# Tuning a nanobody against a blue copper protein

The target is a blue (type 1) copper domain-containing protein from Nitrososphaerota: MEEAPMEEAPMEEAPMEPETVEVSIPKGTSTPGCEANEKCFIPSTVTTSVGSTVIWTNDDSAAHTVTSGTAVNGPDGVFDSSILMSGKTFEHTFDEAGSYDYFCVVHPWMTGKVIVV

The starting binder is a 126-residue nanobody: QVQLQESGGGLVMTGGSLRLSCAVSGRTSNIWLLAWFRQAPGKEREFVSGMLVGNGKIYSADSVKDRFTISRDKTKNTVYLQMNSLKPEDTAVYYCAAKVGDTDESSGRIVWPYYWGQGTQVTVSS

Predicted structure:
């Protein structure tokens, strides 16, 4: 839909609109298998706007990480939760547009992506 | 393939210290992570502390991060776990592990096998 002739003043495409997006690391992800259906991080791909914050919660019983980069190339230094224990949260605010792959260092089959527009 | 041999386990009193060693030999070129895991009776094997080989970054479980320190001597191909302020709940078999990253460039498939040592028993008495 092109931007409707909106009666409201705010533009729906405002790039600096802050939002908070939640991502879960669900139970059972420390055992291989979740990657087959992209369910190691739920949702596995987040699309959001510049200025938004993503909050990961470790809902699994095992420890995990949320580490930017890929298993092939290693951590890229943009964000890293370190060891995220069961029930704990990690958050990162994305101030630049781009595509941010991330993974778990302990369980490298666990991958996700944040797309910031 | 990589081979791992642990040593340094034993019996220690609560509050004591131990240093575990892991000799790393064989093929070492694709090691992604060198780590210590432990398994207590009736429990799942759990991550204790690990070090990324490429940049030396250390990851430790919260329950041990202020008491246990992983380190590596590249010239001796040896990984250590310094364990201080030991508690009875630290009683476990401790395993040295190497996570190897192997990427098939033609398919892009990544295979992440762990290679494990035989384990060394640590017993912390009250």

The target site consists mostly of loops. It offers nonpolar residues, including A71, P75, I83, M85, V105, V106, P108 and W109, alongside polar S61, T65 and S82 and acidic D80. Numbering runs sequentially along each chain, without an antibody scheme.

All structures and binding outcomes here are computed, not measured. Each mutant is compared with the template, the best design so far.

## Y59F

Binder Y59 lies in CDR2, and its contacts are unknown because the starting design has no reliable placement on the target. Think of Y59F as a predicted downgrade to binding. The mutant cannot be placed either, so contacts do not explain the cost of removing the hydroxyl.

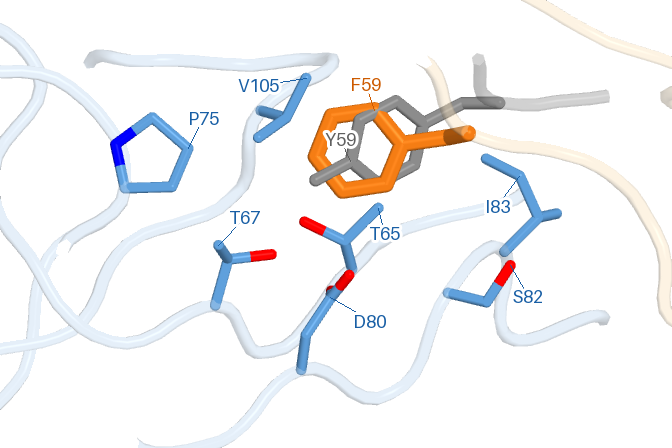
Y59F near target T65, D80 and I83, with the old side chain gray, the new one orange and target residues blue. Dashes in these pictures mark polar contacts in a single prediction; the description keeps to bonds found in a majority of the models.

## Y59W

The same tyrosine now becomes the larger tryptophan. There is reason to expect that Y59W makes binding weaker. The arrangement of the complex remains uncertain, leaving the cause open.

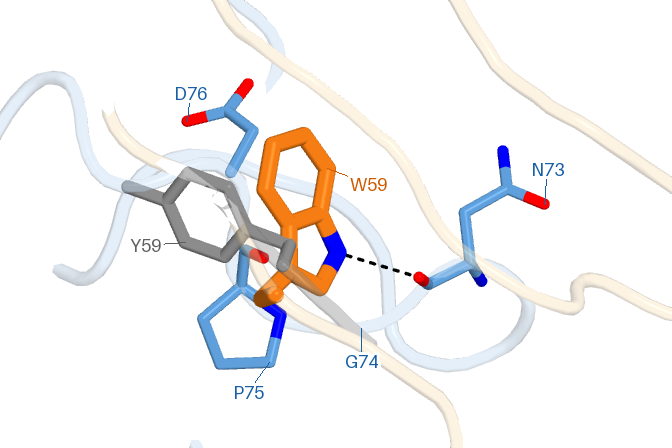
Y59W near target N73, G74, P75 and D76, with the old binder laid onto the new pose.

## L52M

L52, also in CDR2, has no established partners yet. The binder with L52M is predicted to roughly match the template. M52 rests against target P75 and V105, reasonable company for a nonpolar chain, but the substitution is not kept.

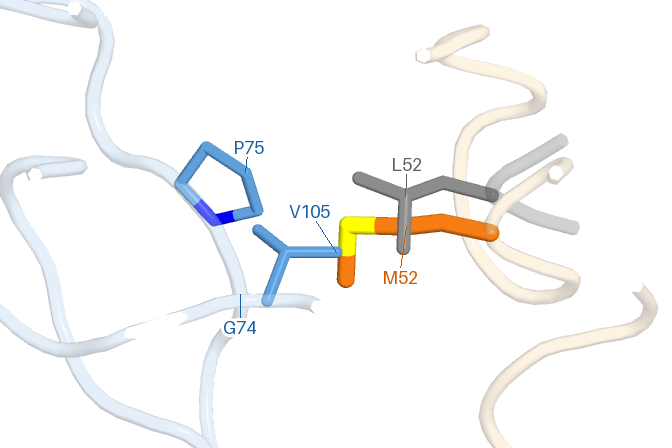
L52M beside target G74, P75 and V105.

## W32Y

W32 sits in CDR1, its contacts likewise unresolved. Against the template, W32Y is predicted to make a better binder, and this mutant becomes the template. Y32 lies against target A71 and P108 and hydrogen-bonds to the V105 backbone. The smaller ring may fit more easily between these loops.

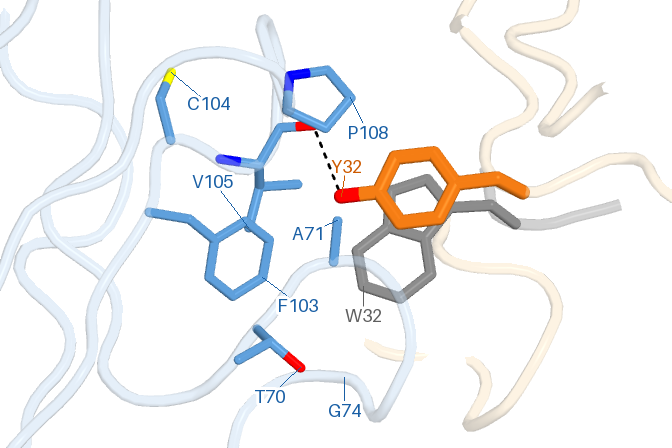
W32Y among target A71, F103, V105 and P108.

## S107T and Y114W

Both positions are in CDR3, where S107 has no lasting target contact and Y114 hydrogen-bonds to the backbone of target V106. The double mutant's modelled engagement with the target likely intensifies, and both substitutions are carried forward.

T107 still has no steady partner, W114 only grazes V106, and binder Y32 loses its contact with target A71. These contacts do not explain the gain, and neither substitution can be credited alone.

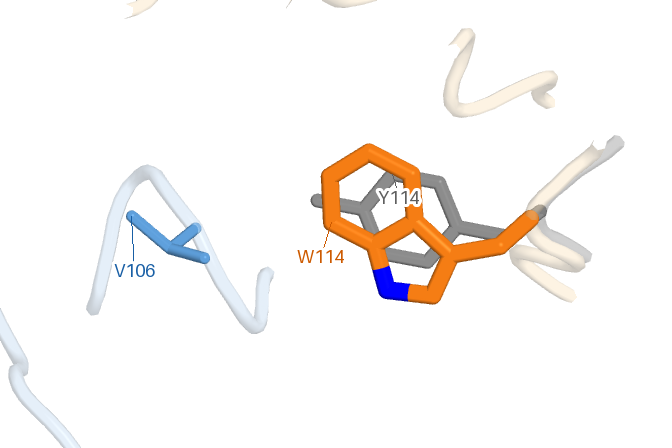
Y114W beside target V106.

## W112F

In CDR3, W112 presses against target A71, P108 and W109. Introduce W112F and what you get is a steep decline in predicted binding. The mutant has no dependable pose, suggesting that a single aromatic ring covers too little of this patch.

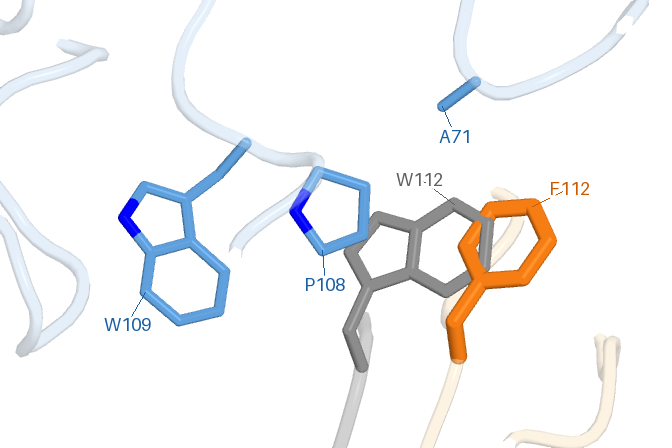
W112F beside target A71, P108 and W109.

## V111I

The neighboring binder residue, V111, makes no consistent target contact. Think of V111I as about neutral for predicted binding. The slightly larger isoleucine finds no steady partner either, which probably explains the indifference. V111 stays.

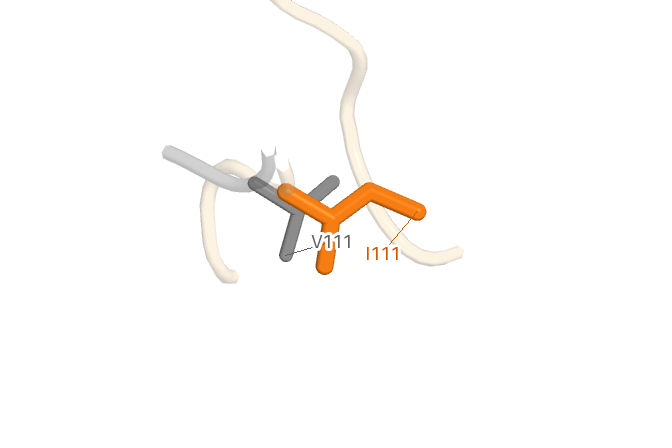
V111I, with no target residue close enough to draw.

## L33G and Y59L

L33 in CDR1 only brushes target V105 and V106. In the current template, Y59 lies against target T65, D80, S82, I83 and V105 and hydrogen-bonds to D80. There is reason to expect that L33G with Y59L makes binding far weaker.

No convincing complex emerges. Leucine lacks tyrosine's ring and hydroxyl, while glycine may loosen CDR1, so either could be responsible.

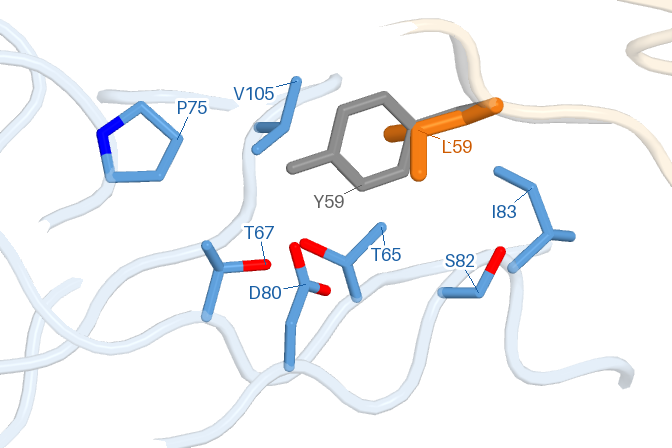
Y59L laid onto the earlier design's pose, near target T65, D80, I83 and V105.

## W112I

Isoleucine replaces the binder tryptophan that covers target A71, P108 and W109. The binder with W112I is predicted to underperform the template by a wide margin. Its placement becomes uncertain, and a plausible reading is that a branched nonpolar chain cannot stand in for a broad, flat ring.

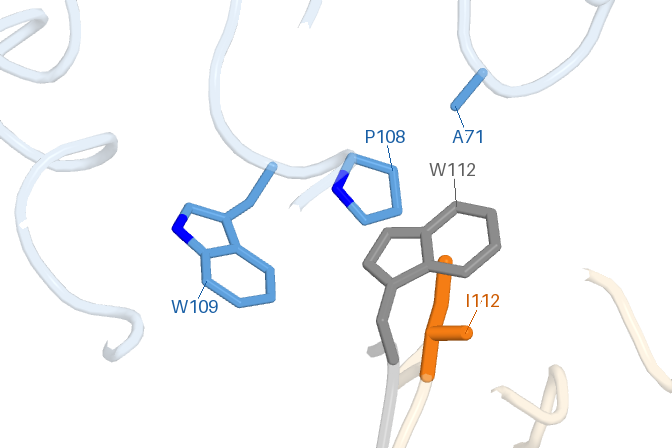
W112I laid onto the earlier design's pose, near target A71, P108 and W109.

## W112Q

Glutamine now takes the place of W112 opposite the same patch. Against the template, W112Q is predicted to leave a much poorer binder, with no trustworthy pose. An amide can donate hydrogen bonds, as tryptophan can, but probably supplies too little nonpolar surface.

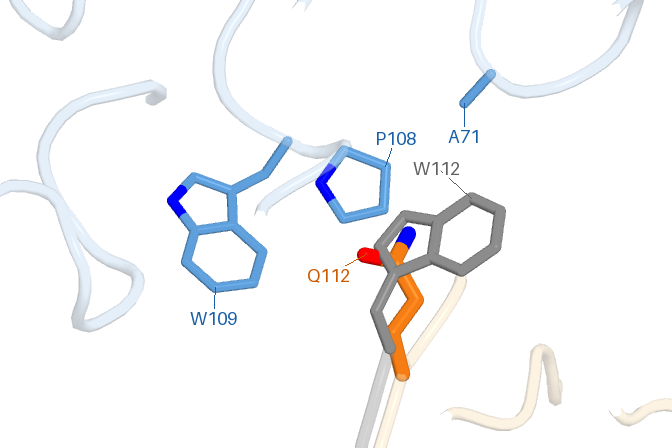
W112Q laid onto the earlier design's pose, near target A71, P108 and W109.

## Y32W

Binder Y32 now touches target V105 and P108 and hydrogen-bonds to the V105 backbone. With Y32W, which restores the starting residue, modelled engagement likely fades.

W32 keeps the hydrogen bond and meets target A71, G74, F103 and P108. That bond therefore does not explain tyrosine's advantage, which may come from shape. Touching more of the target need not mean fitting it better.

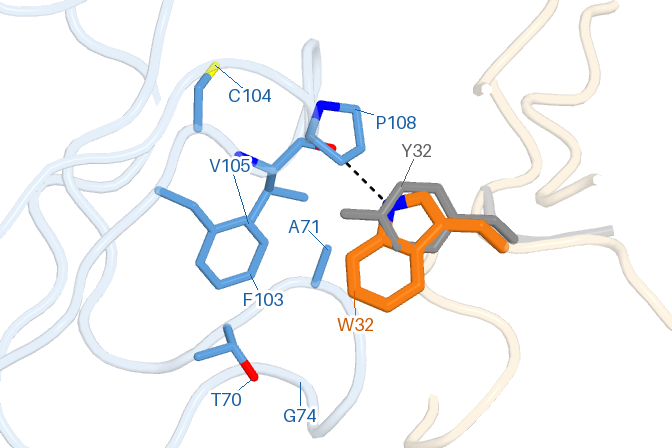
Y32W among target A71, G74, F103, V105 and P108.

## Y32W and Y59F

This mutant replaces the binder tyrosines that hydrogen-bond to the target's V105 backbone and to D80, respectively. Introduce Y32W with Y59F and the prediction is a large decline in binding. The nanobody no longer docks convincingly. Each substitution is unfavorable alone, although on different templates, so both may contribute.

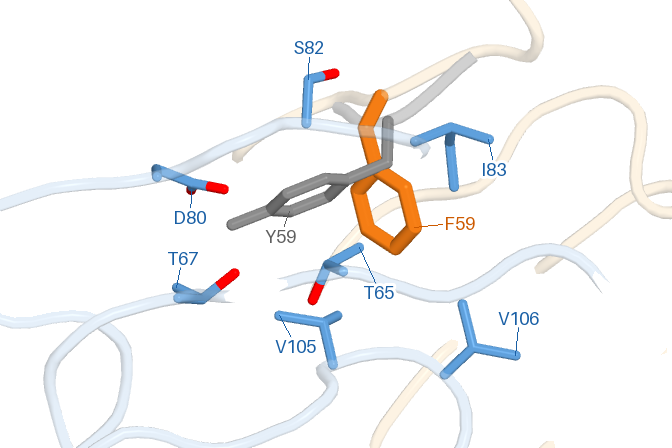
Y59F laid onto the earlier design's pose, near target D80, S82, I83 and V106.

## Y32E and N55G

Binder Y32 rests on target V105 and P108, while N55 in CDR2 just reaches target P75. Think of Y32E with N55G as a major downgrade to predicted binding.

The new contacts cannot be assigned. Glutamate would put a charge against nonpolar residues, and glycine could make CDR2 more flexible, but their effects cannot be separated.

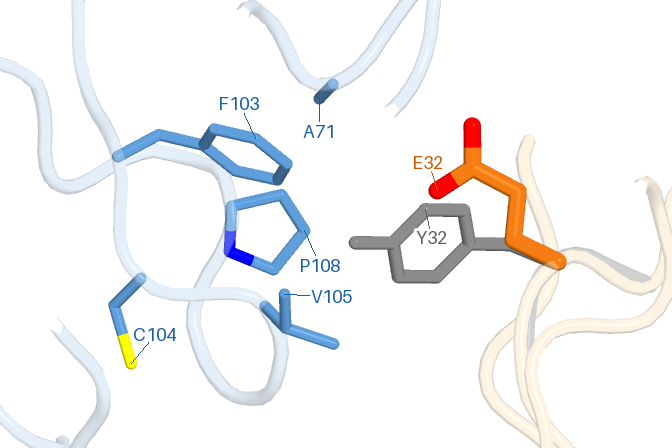
Y32E laid onto the earlier design's pose, near target A71, V105 and P108.

## K99W

K99, at the base of CDR3, leans on target P108. There is reason to expect that K99W makes binding much weaker. The mutant lacks a reliable pose, perhaps because a rigid, bulky ring crowds this part of the interface.

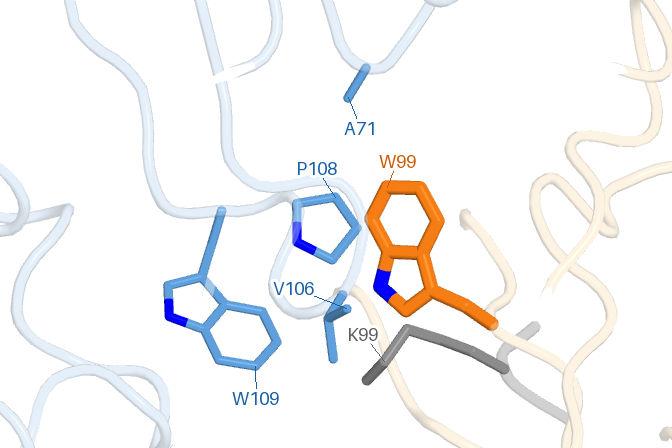
K99W near target A71, V106, P108 and W109.

## K99A

Alanine trims the same lysine, which touches target P108, to a methyl group. The binder with K99A is predicted to outbind the template by far, and it becomes the new template.

A99 itself has no steady target contact. Elsewhere, binder Y32 regains target A71, framework E44 hydrogen-bonds to target S61, and framework D62 meets target M85. Removing bulk, and perhaps charge, may let the whole nanobody seat better, an inference that also fits K99W.

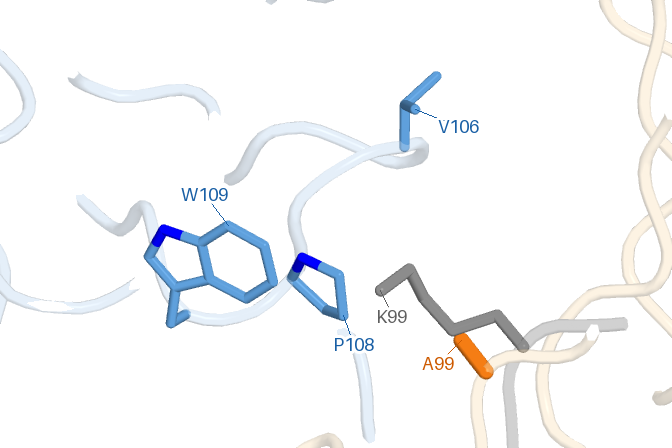
K99A near target V106, P108 and W109.

## Y59S

Binder Y59 still spans target T65, D80, S82, I83 and V105, with its hydrogen bond to D80. Against the template, Y59S is predicted to leave a far poorer binder. No clear docking arrangement survives. Serine retains a hydroxyl but probably lacks the reach and packing surface that the ring provides.

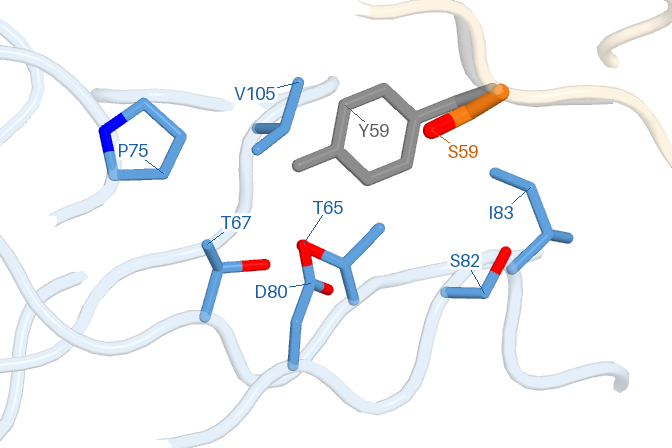
Y59S laid onto the earlier design's pose, near target T65, D80, I83 and V105.

## W112Q on the A99 template

W112 still covers target A71, P108 and W109 in this template. The W112Q mutant's modelled engagement likely fades sharply.

This time a pose is available, and Q112 holds no steady contact in it. Binder Y32, L33 and F37 gain packing against target F103, V105 and V106, respectively, while binder E44, L52 and W114 lose target S61, V105 and W109. The rearrangement apparently cannot make up for the missing tryptophan.

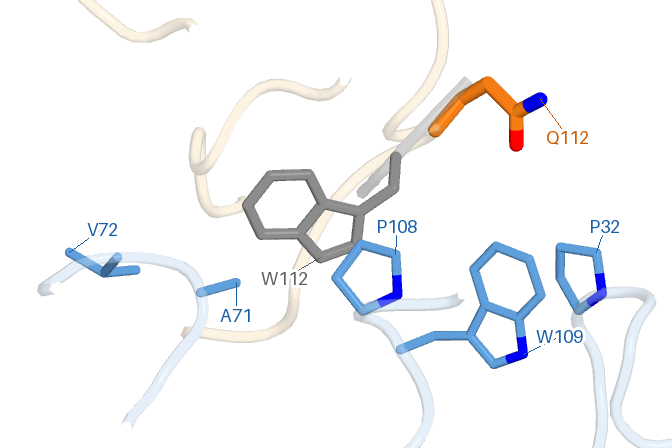
W112Q near target P32, A71, V72, P108 and W109.

## L52I

Binder L52 sits against target P75 and V105. Introduce L52I and what you get is essentially no shift in predicted binding, so L52 stays.

I52 keeps the same partners, while binder W114 gains target V106 and binder D62 loses target M85. Together with L52M, this suggests that the position tolerates nonpolar chains of similar size.

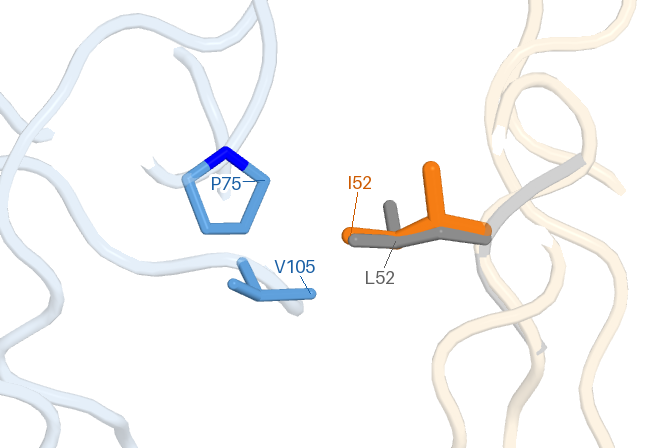
L52I beside target P75 and V105.

## The final design

The best design carries W32Y, K99A, S107T and Y114W. It has a confidently modelled interface and is predicted to bind far better than the start.

Its sequence is: QVQLQESGGGLVMTGGSLRLSCAVSGRTSNIYLLAWFRQAPGKEREFVSGMLVGNGKIYSADSVKDRFTISRDKTKNTVYLQMNSLKPEDTAVYYCAAAVGDTDESTGRIVWPWYWGQGTQVTVSS

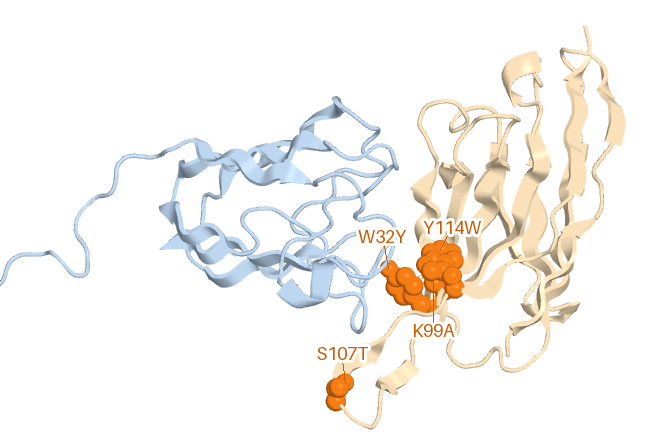
The final complex, with the target pale blue, the binder pale orange and side chains that differ from the start as orange spheres.

## What this target wants from a binder

The predictions favor particular aromatic residues laid across the target's loops. Binder position 112 needs tryptophan over target A71, P108 and W109, as phenylalanine, isoleucine and glutamine all fall far short. Position 59 favors tyrosine, which packs around target I83 and V105 and hydrogen-bonds to D80. Position 32 prefers tyrosine to tryptophan against target A71, V105 and P108.

Around these anchors, the models favor a small residue, alanine, at binder position 99 and accept a medium nonpolar one at 52. T107 and W114, the latter now resting on target W109, are supported only as a pair. Other modelled contacts remain untested by substitution: binder K57 forms a salt bridge with target D80, binder F47 covers target I83 and V106, and binder E44 and D62 reach target S61 and M85.

The predictions argue against shrinking or swapping the aromatic anchors, and against a long or bulky side chain at 99, even one that touches the target.